# Mutating a minibinder against a STAS/SEC14 domain protein

The binder covered a hydrophobic patch formed by helices and strands of a STAS/SEC14 domain-containing protein from Plesiocystis pacifica. A cluster of arginines bordered one side of the patch, and a loop rich in polar groups bordered another. All structures here were computed, so every effect on binding is a prediction rather than a measurement.

Target sequence: MRGEQSGTVVLDWCAPLLLIEWHGLVADMPTLTEYFDALEDTFDALDAAGERCLVLTYSDGEGRPPAHVRRYISERMKASYAQVERIRIAQAMVVLKPGVRTFMKVLGFVDARMRQPMLATMEEGRQWVRETLTAEGLPIPSSLDRPYEPPGAVGT

Starting binder, 63 residues: MRFDLDDIDDNIRAILKLAADEDDDEDDIEDDFEFVLFFLSKGPENNWPLQFLLFIILSNIDS

Folding the sequences together gives this model.
């Protein structure tokens, strides 16, 4: 699997972990629609099975989508927030850009509703997943036994 | 301290203006702001949409 030259989004289900990775700027509306449809299908399946999940979201912070794309993303997230609230056990973010990470941490300090783990590396994020699943008494997926390999590293 | 708990709306608006690029007009920033406030009103313990939305809005901060 080769990554595209522009941004990509990876949705990976490693029960009970949902891994979401944003690499580069994803501003292509068909790609975003496929992502949100796949995400909705995943949550619908968990909902039907009465299952919940842990979410880890990664972003390299490369690029800001144009306003119409941000509105579309916001609208799709608005449509699904109640389902996500039922299904999600906990969530953390891996943010490579330190300025973005710092602003998100500051927001979590001034408003507890915005507080969640903001981590610098995927290894830190994966460690948070292990600790959280252990605390919840849930199985740790075997995919976490190997070092993280970002998309594109495989083809080089 | 750059932020004050009594002025959370003003702090959020200031951050969104800081993150805006030359292609964003005032209506675009206001749309971002209204979506942030919507998710704040909905998420007492679950702010998944808010955190990710702020993430993509703030991507320019380090550029």
């Amino acid at each position: 699997m080769r990554g595209e030259q522009s941004g990509t989004v990876v949705l990976d289900w490693c029960a009970p972990l949902l891994l979401i990775e944003w690499h580069g700027l994803v501003a292509d509306m068909p790609t975003l629609t496929e992502y949100f449809d796949a995400l909705e299908d995943t949550f619908d399946a968990l909902d039907a099975a009465g299952e919940r999940c842990l979410v880890l979201t990664y972003s390299d912070g490369e690029g800001r989508p144009p306003a119409h794309v941000r509105r579309y993303i916001s609208e799709r997230m608005k449509a699904s927030y109640a389902q996500v609230e039922r299904i999600r056990i906990a969530q953390a973010m891996v943010v490579l850009k330190p300025g973005v990470r710092t602003f998100m941490k500051v927001l979590g300090f001034v408003d507890a509703r915005m507080r969640q783990p903001m981590l610098a590396t995927m290894e830190e994020g994966r460690q948070w997943v292990r600790e959280t699943l252990t605390a919840e008494g849930l199985p740790i997926p075997s995919s976490l036994d190997r070092p993280y390999e970002p998309p594109g590293a495989v083809g080089t | 301290m750059r932020f004050d708990l009594d002025d959370i709306d003003d702090n959020i608006r200031a951050i969104l203006k800081l993150a805006a690029d030359e292609d964003d007009d005032e209506d675009d920033i206001e749309d971002d702001f209204e979506f942030v406030l919507f998710f704040l009103s909905k998420g007492p313990e679950n702010n998944w949409p808010l955190q990710f939305l702020l993430f993509i809005i703030l991507s320019n901060i380090d550029s």

The binder's third helix laid Trp48, Phe52, Leu54 and Phe55 against the patch. Its second helix ran along target Ser74 to Tyr81, while binder Asp24, Asp28, Asp31 and Asp32 paired with the cluster of target Arg64, Arg70 and Arg71. Each variant was made from, and compared with, the parent sequence, meaning the best design up to that point.

## D24N+F35I

The modelled interaction got weaker with D24N+F35I. Binder loop residue Asp24 had formed salt bridges with target Arg64 and Arg70, whereas neutral Asn24 only hydrogen-bonded to Arg70. In the second helix, Ile35 still met target Ser74 but lost the contact Phe35 had with Glu75. Either the missing charge or the smaller side chain could have been responsible, and neither mutation was kept.

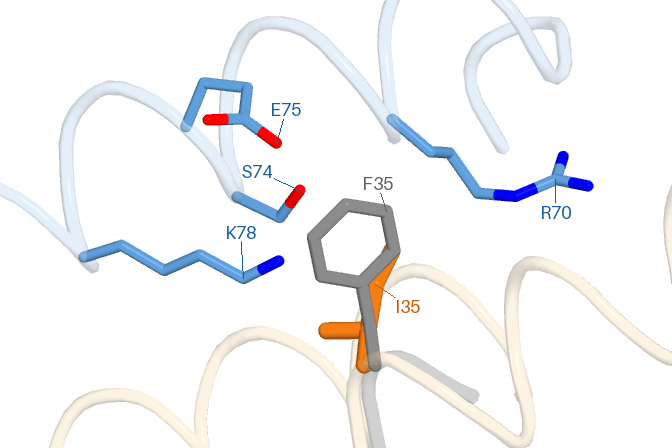
F35I, with the old side chain in gray, the new one in orange, and target Arg70, Ser74, Glu75 and Lys78 in blue. In every panel, a dashed line is a polar contact in that particular model; the discussion ignores those that don't recur across predictions.

## K42Q+P49Y

K42Q+P49Y gave a predicted gain. Gln42, in the second helix, rested against target Tyr81 as lysine had. Early in the third helix, Tyr49 kept proline's contacts with target Met77 and Tyr81, reached Val84 and hydrogen-bonded to Ser80. Binder Trp48 also gained target Leu39 and Phe43. A ring with a polar tip plausibly suited this mostly nonpolar site, though the two mutations were never separated. Both entered the parent sequence.

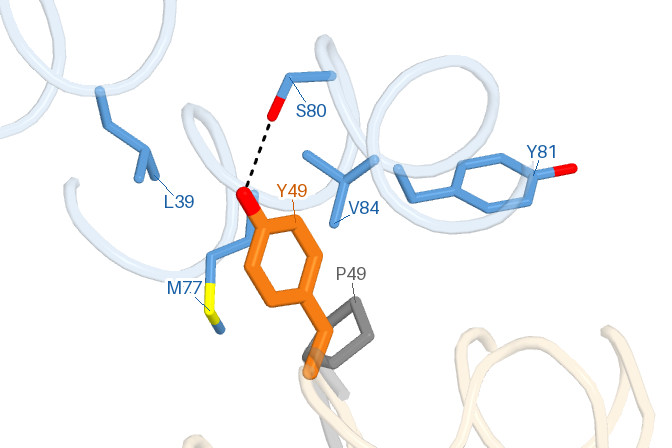
P49Y among target Leu39, Met77, Ser80, Tyr81 and Val84.

## E45K+S59H

E45K+S59H was predicted to destabilize the complex. Binder loop residue Glu45 had no persistent partner, while Lys45 lay against target Glu85 and bonded to Arg88 through its backbone. Late in the third helix, His59 still touched target Gly63 and Arg64 but lost serine's hydrogen bonds to their backbone. That loss may have outweighed the new loop contacts. The pair was dropped.

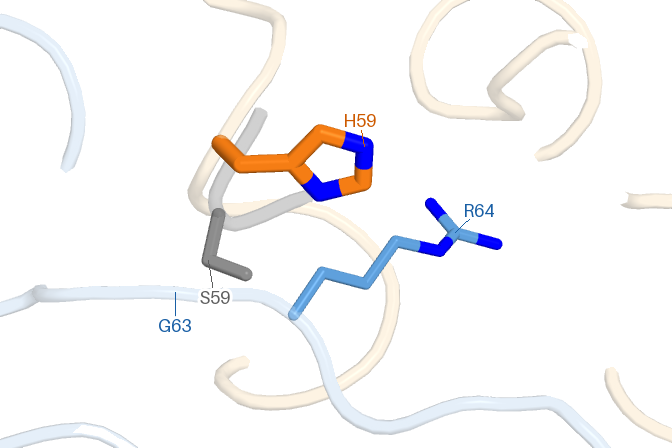
S59H near target Gly63 and Arg64, with the old binder superimposed on the new pose.

## L18A+E45P

A predicted loss followed L18A+E45P, which was discarded. Neither leucine nor alanine at position 18, in the first helix, held a lasting target contact, and Pro45 only grazed target Arg88. Elsewhere, binder Gln51 lost its hydrogen bonds to target Gln91 and Pro117. The direct contacts explained little, though proline may have constrained the loop or alanine loosened the binder's own core.

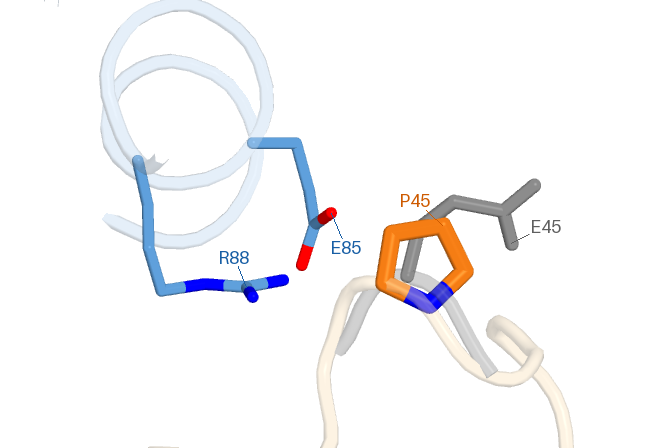
E45P beside target Glu85 and Arg88.

## D31E

D31E left the modelled interaction essentially unchanged. The longer acid in the second helix preserved the salt bridge to target Arg71 and also leaned against that side chain, but binder Asp28 lost its own bridge to the same arginine. One contact seemed to have been traded for another, and Asp31 stayed.

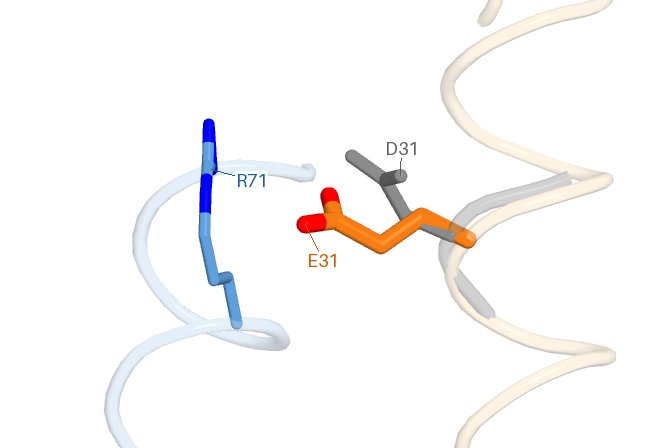
D31E next to target Arg71.

## W48K+L50I

With W48K+L50I, the modelled interaction weakened. At the start of the third helix, Trp48 had filled a pocket lined by target Ile20, Leu39, Phe43, Val55, Val84, Arg88 and Gln91, and had hydrogen-bonded to Thr57. Lys48 reached only Gln91 and Gln116. Position 50 merely swapped a faint contact with target Arg113 for one with Met114. Replacing a buried ring with a charged chain was the likelier cause, and both mutations were dropped.

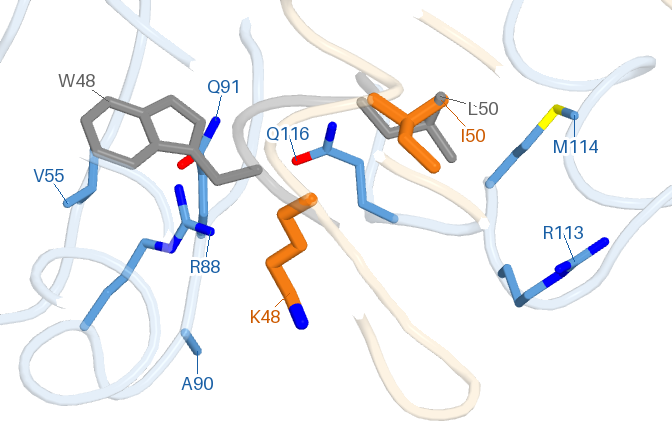
W48K+L50I with target Val55, Arg88, Ala90, Gln91, Arg113, Met114 and Gln116.

## D28F+S59Q

D28F+S59Q produced a large predicted loss and was set aside. In the second helix, Phe28 stayed against target Ala67 but could not replace aspartate's salt bridge to Arg71. Gln59 touched target Gly61, Gly63 and Arg64 and made a backbone bond to Lys97, yet, like histidine, it lost serine's bonds to the Gly63 and Arg64 backbone. A small hydroxyl probably fitted that loop better, although position 59 was never changed alone.

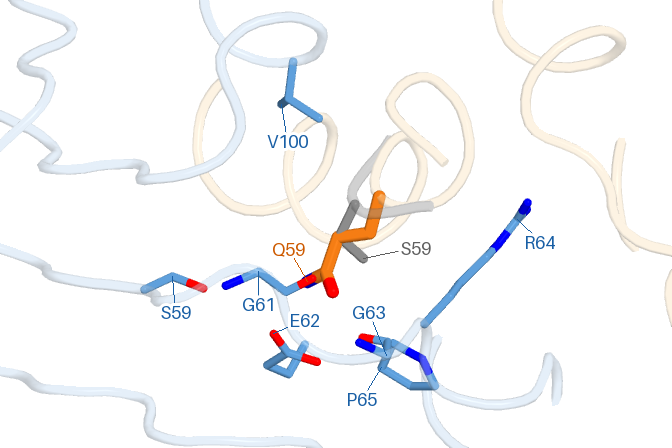
S59Q with target Ser59, Gly61, Glu62, Gly63, Arg64, Pro65 and Val100.

## F38I

On its own, F38I was predicted to destabilize the complex. Phe38, in the second helix, had lain against target Lys78, which isoleucine scarcely reached. A broad ring probably covered the lysine's hydrocarbon stem better than a short, branched side chain. New contacts from binder Gly43 and Pro44 to target Tyr81 and Glu85 evidently did not compensate, so Phe38 remained.

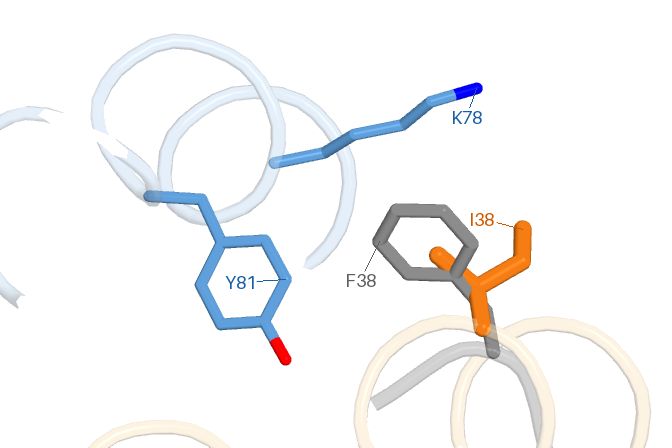
F38I near target Lys78 and Tyr81.

## P44V

The modelled interaction got stronger with P44V, which joined the parent sequence. In the loop before the third helix, proline had only brushed target Arg113. Valine lightly touched Tyr81, Glu85 and Arg88 as well, and binder Asn46 gained a hydrogen bond to Arg88. Such light contacts did not fully explain the gain, but removing proline's backbone restriction may have let the loop settle against the target.

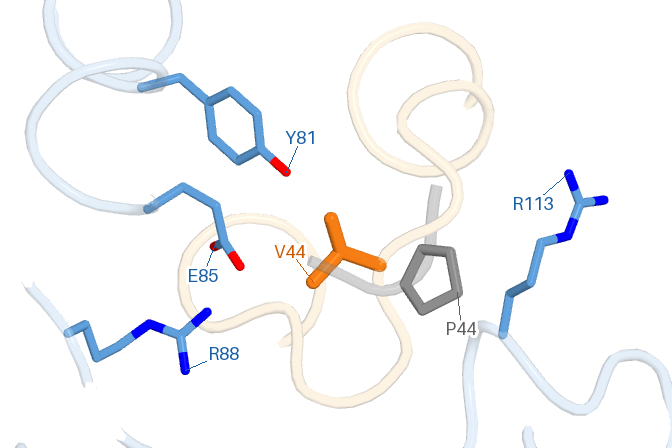
P44V among target Tyr81, Glu85, Arg88 and Arg113.

## W48L

W48L resulted in a predicted loss. Leucine retained target Val55, Val84, Arg88 and Gln91 and added a backbone bond to Glu85, but gave up Ile20, Leu39, Phe43 and the hydrogen bond to Thr57. Taken with the lysine variant, this suggested that hydrophobicity alone was not enough, and that the pocket favored tryptophan's size and perhaps its ring NH. Trp48 was retained.

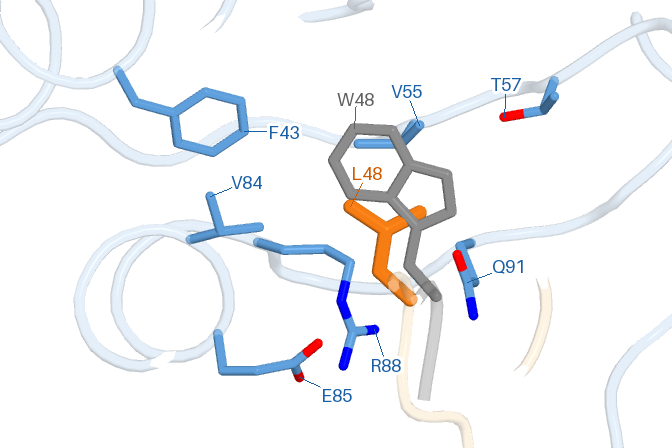
W48L with target Phe43, Val55, Thr57, Val84, Glu85, Arg88 and Gln91.

## Q51N

Q51N was predicted to stabilize the complex and was carried forward. Gln51, in the third helix, had touched target Met93 and Gln116 and hydrogen-bonded to Gln91 and the Pro117 backbone. Asn51 instead bonded to the Arg113 backbone and to Gln116, while nestling against Met114 and Gln116. The shorter amide apparently matched this part of the target loop better, even though binder Ile15 lost touch with target Leu107.

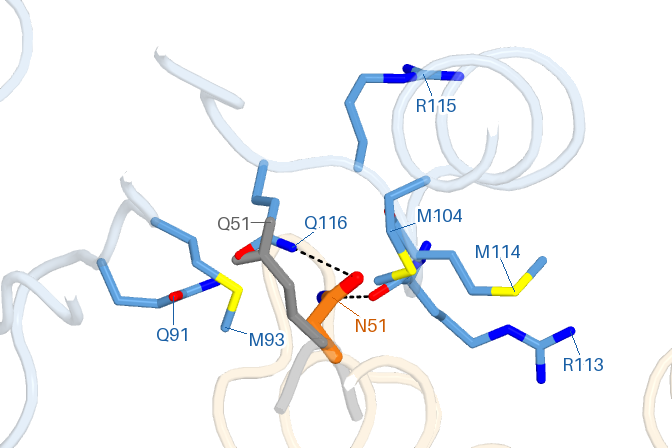
Q51N with target Gln91, Met93, Met104 and Arg113 to Gln116.

## L58I

The prediction hardly moved with L58I. In the third helix, isoleucine kept leucine's contact with target Phe103 and added Met104, which binder Phe55 now also touched. This nonpolar surface seemed to accept either shape, and the extra contacts brought no clear benefit. Leu58 stayed.

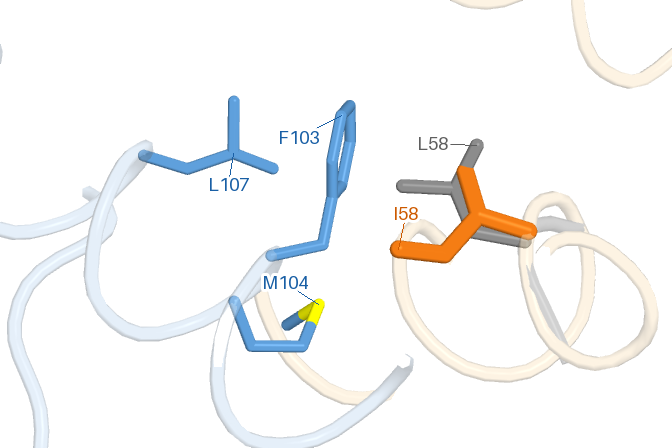
L58I beside target Phe103, Met104 and Leu107.

## I8R

I8R made the modelled interaction much weaker. Ile8, in the first helix, had only skimmed target Val110, Asp111 and Arg113. Arginine pressed against Val110 and formed a salt bridge with Asp111, but also brought its positive charge close to Arg113. Farther away, binder Asp21 lost its bridge to target Arg64. Charge repulsion, or disturbed packing within the binder, may have outweighed the new ion pair. The mutation was rejected.

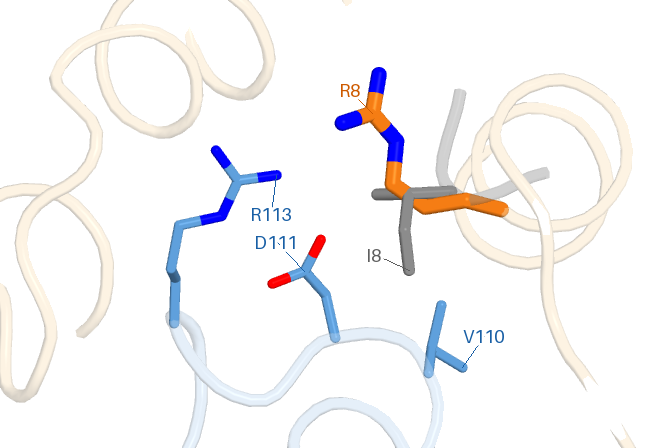
I8R near target Val110, Asp111 and Arg113.

## N46S

N46S brought no clear predicted gain or loss. Binder loop residue Asn46 had hydrogen-bonded to target Arg88 and to the backbone of Gln91, Ala112 and Arg115. Serine gave up Arg88 but still bonded to the other three. Either small polar residue appeared adequate, which also suggested that the Arg88 bond was not essential. Asn46 was kept.

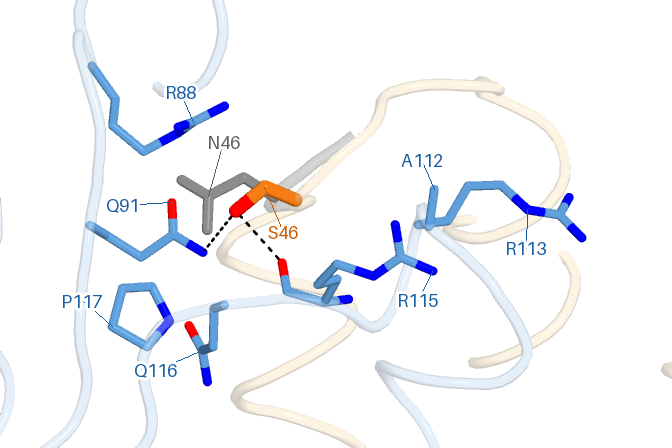
N46S with target Arg88, Gln91, Ala112, Arg113 and Arg115 to Pro117.

## D31S

The complex was predicted to be about as stable with D31S. Serine gave up the salt bridge to target Arg71 and made only a glancing contact with it. Since glutamate had also made little difference, this bridge probably contributed little, perhaps because binder Asp28 already paired with that arginine. The parent sequence was unchanged.

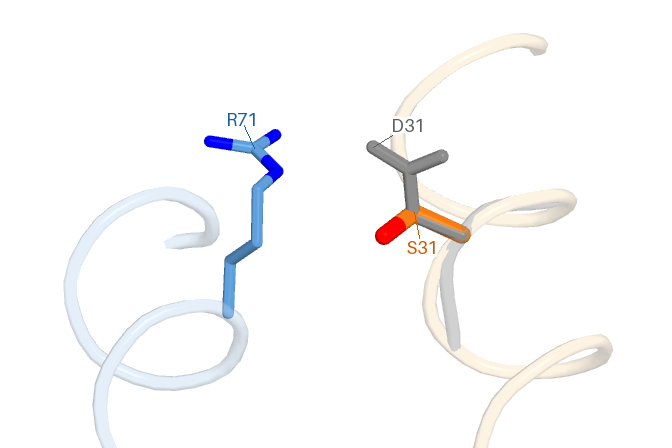
D31S next to target Arg71.

## E45D

E45D had no appreciable effect on the modelled interaction and was not adopted. By this stage binder Glu45 rested against target Ala112, and aspartate did the same. With both charge and contact preserved, side-chain length seemed to matter little.

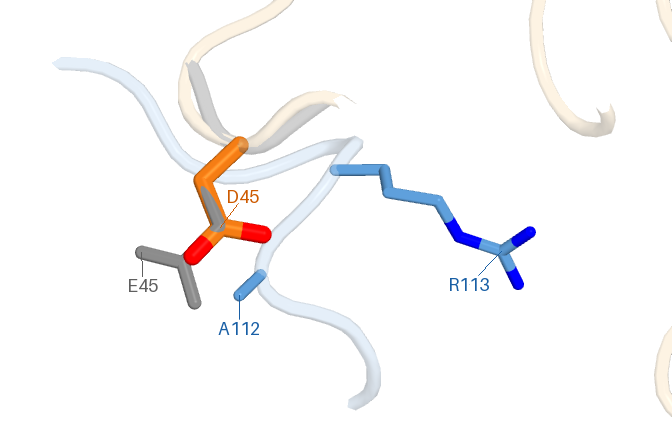
E45D beside target Ala112 and Arg113.

## The final design

The best design carried K42Q+P44V+P49Y+Q51N. Its modelled interaction was much stronger than that of the starting binder, and its interface was predicted with confidence.

Final sequence: MRFDLDDIDDNIRAILKLAADEDDDEDDIEDDFEFVLFFLSQGVENNWYLNFLLFIILSNIDS

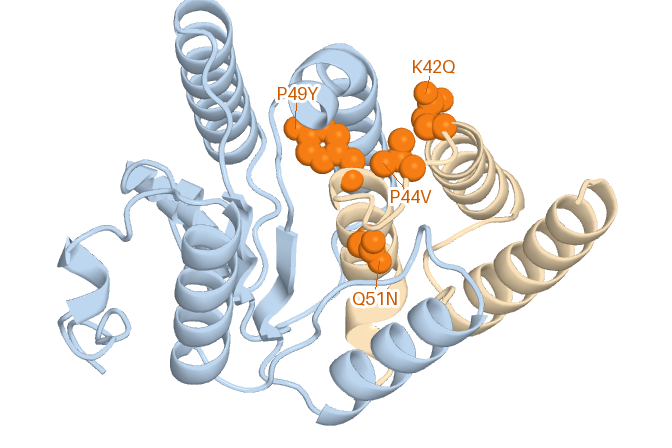
The final complex, with the target in pale blue, the binder in pale orange and the side chains that differ from the start as orange spheres.

## What the predictions favored against this target

The predictions favored a hydrophobic third helix with tryptophan at binder position 48, filling the pocket around target Leu39, Phe43 and Val55. Binder Phe52, Leu54 and Phe55 extended that surface but were never varied. Phe38 was preferred to isoleucine against target Lys78, and Tyr49, introduced together with Gln42, fitted beside target Met77, Ser80 and Val84.

Along the polar borders, the models favored a short amide at binder position 51, valine over proline at 44 and, less certainly, serine at 59. Acids at binder positions 21, 24, 28 and 32 met the target's arginine cluster, although the variants that removed Asp24 or Asp28 each carried a second mutation. Position 31 accepted glutamate or serine, 45 aspartate, 46 serine and 58 isoleucine.

The changes to avoid, by these predictions, were shrinking the aromatics at binder positions 38 and 48 and placing arginine at position 8, near target Arg113. The paired variants also argued for caution with bulky residues at 59, lysine or proline at 45, and neutral replacements for Asp24 or Asp28.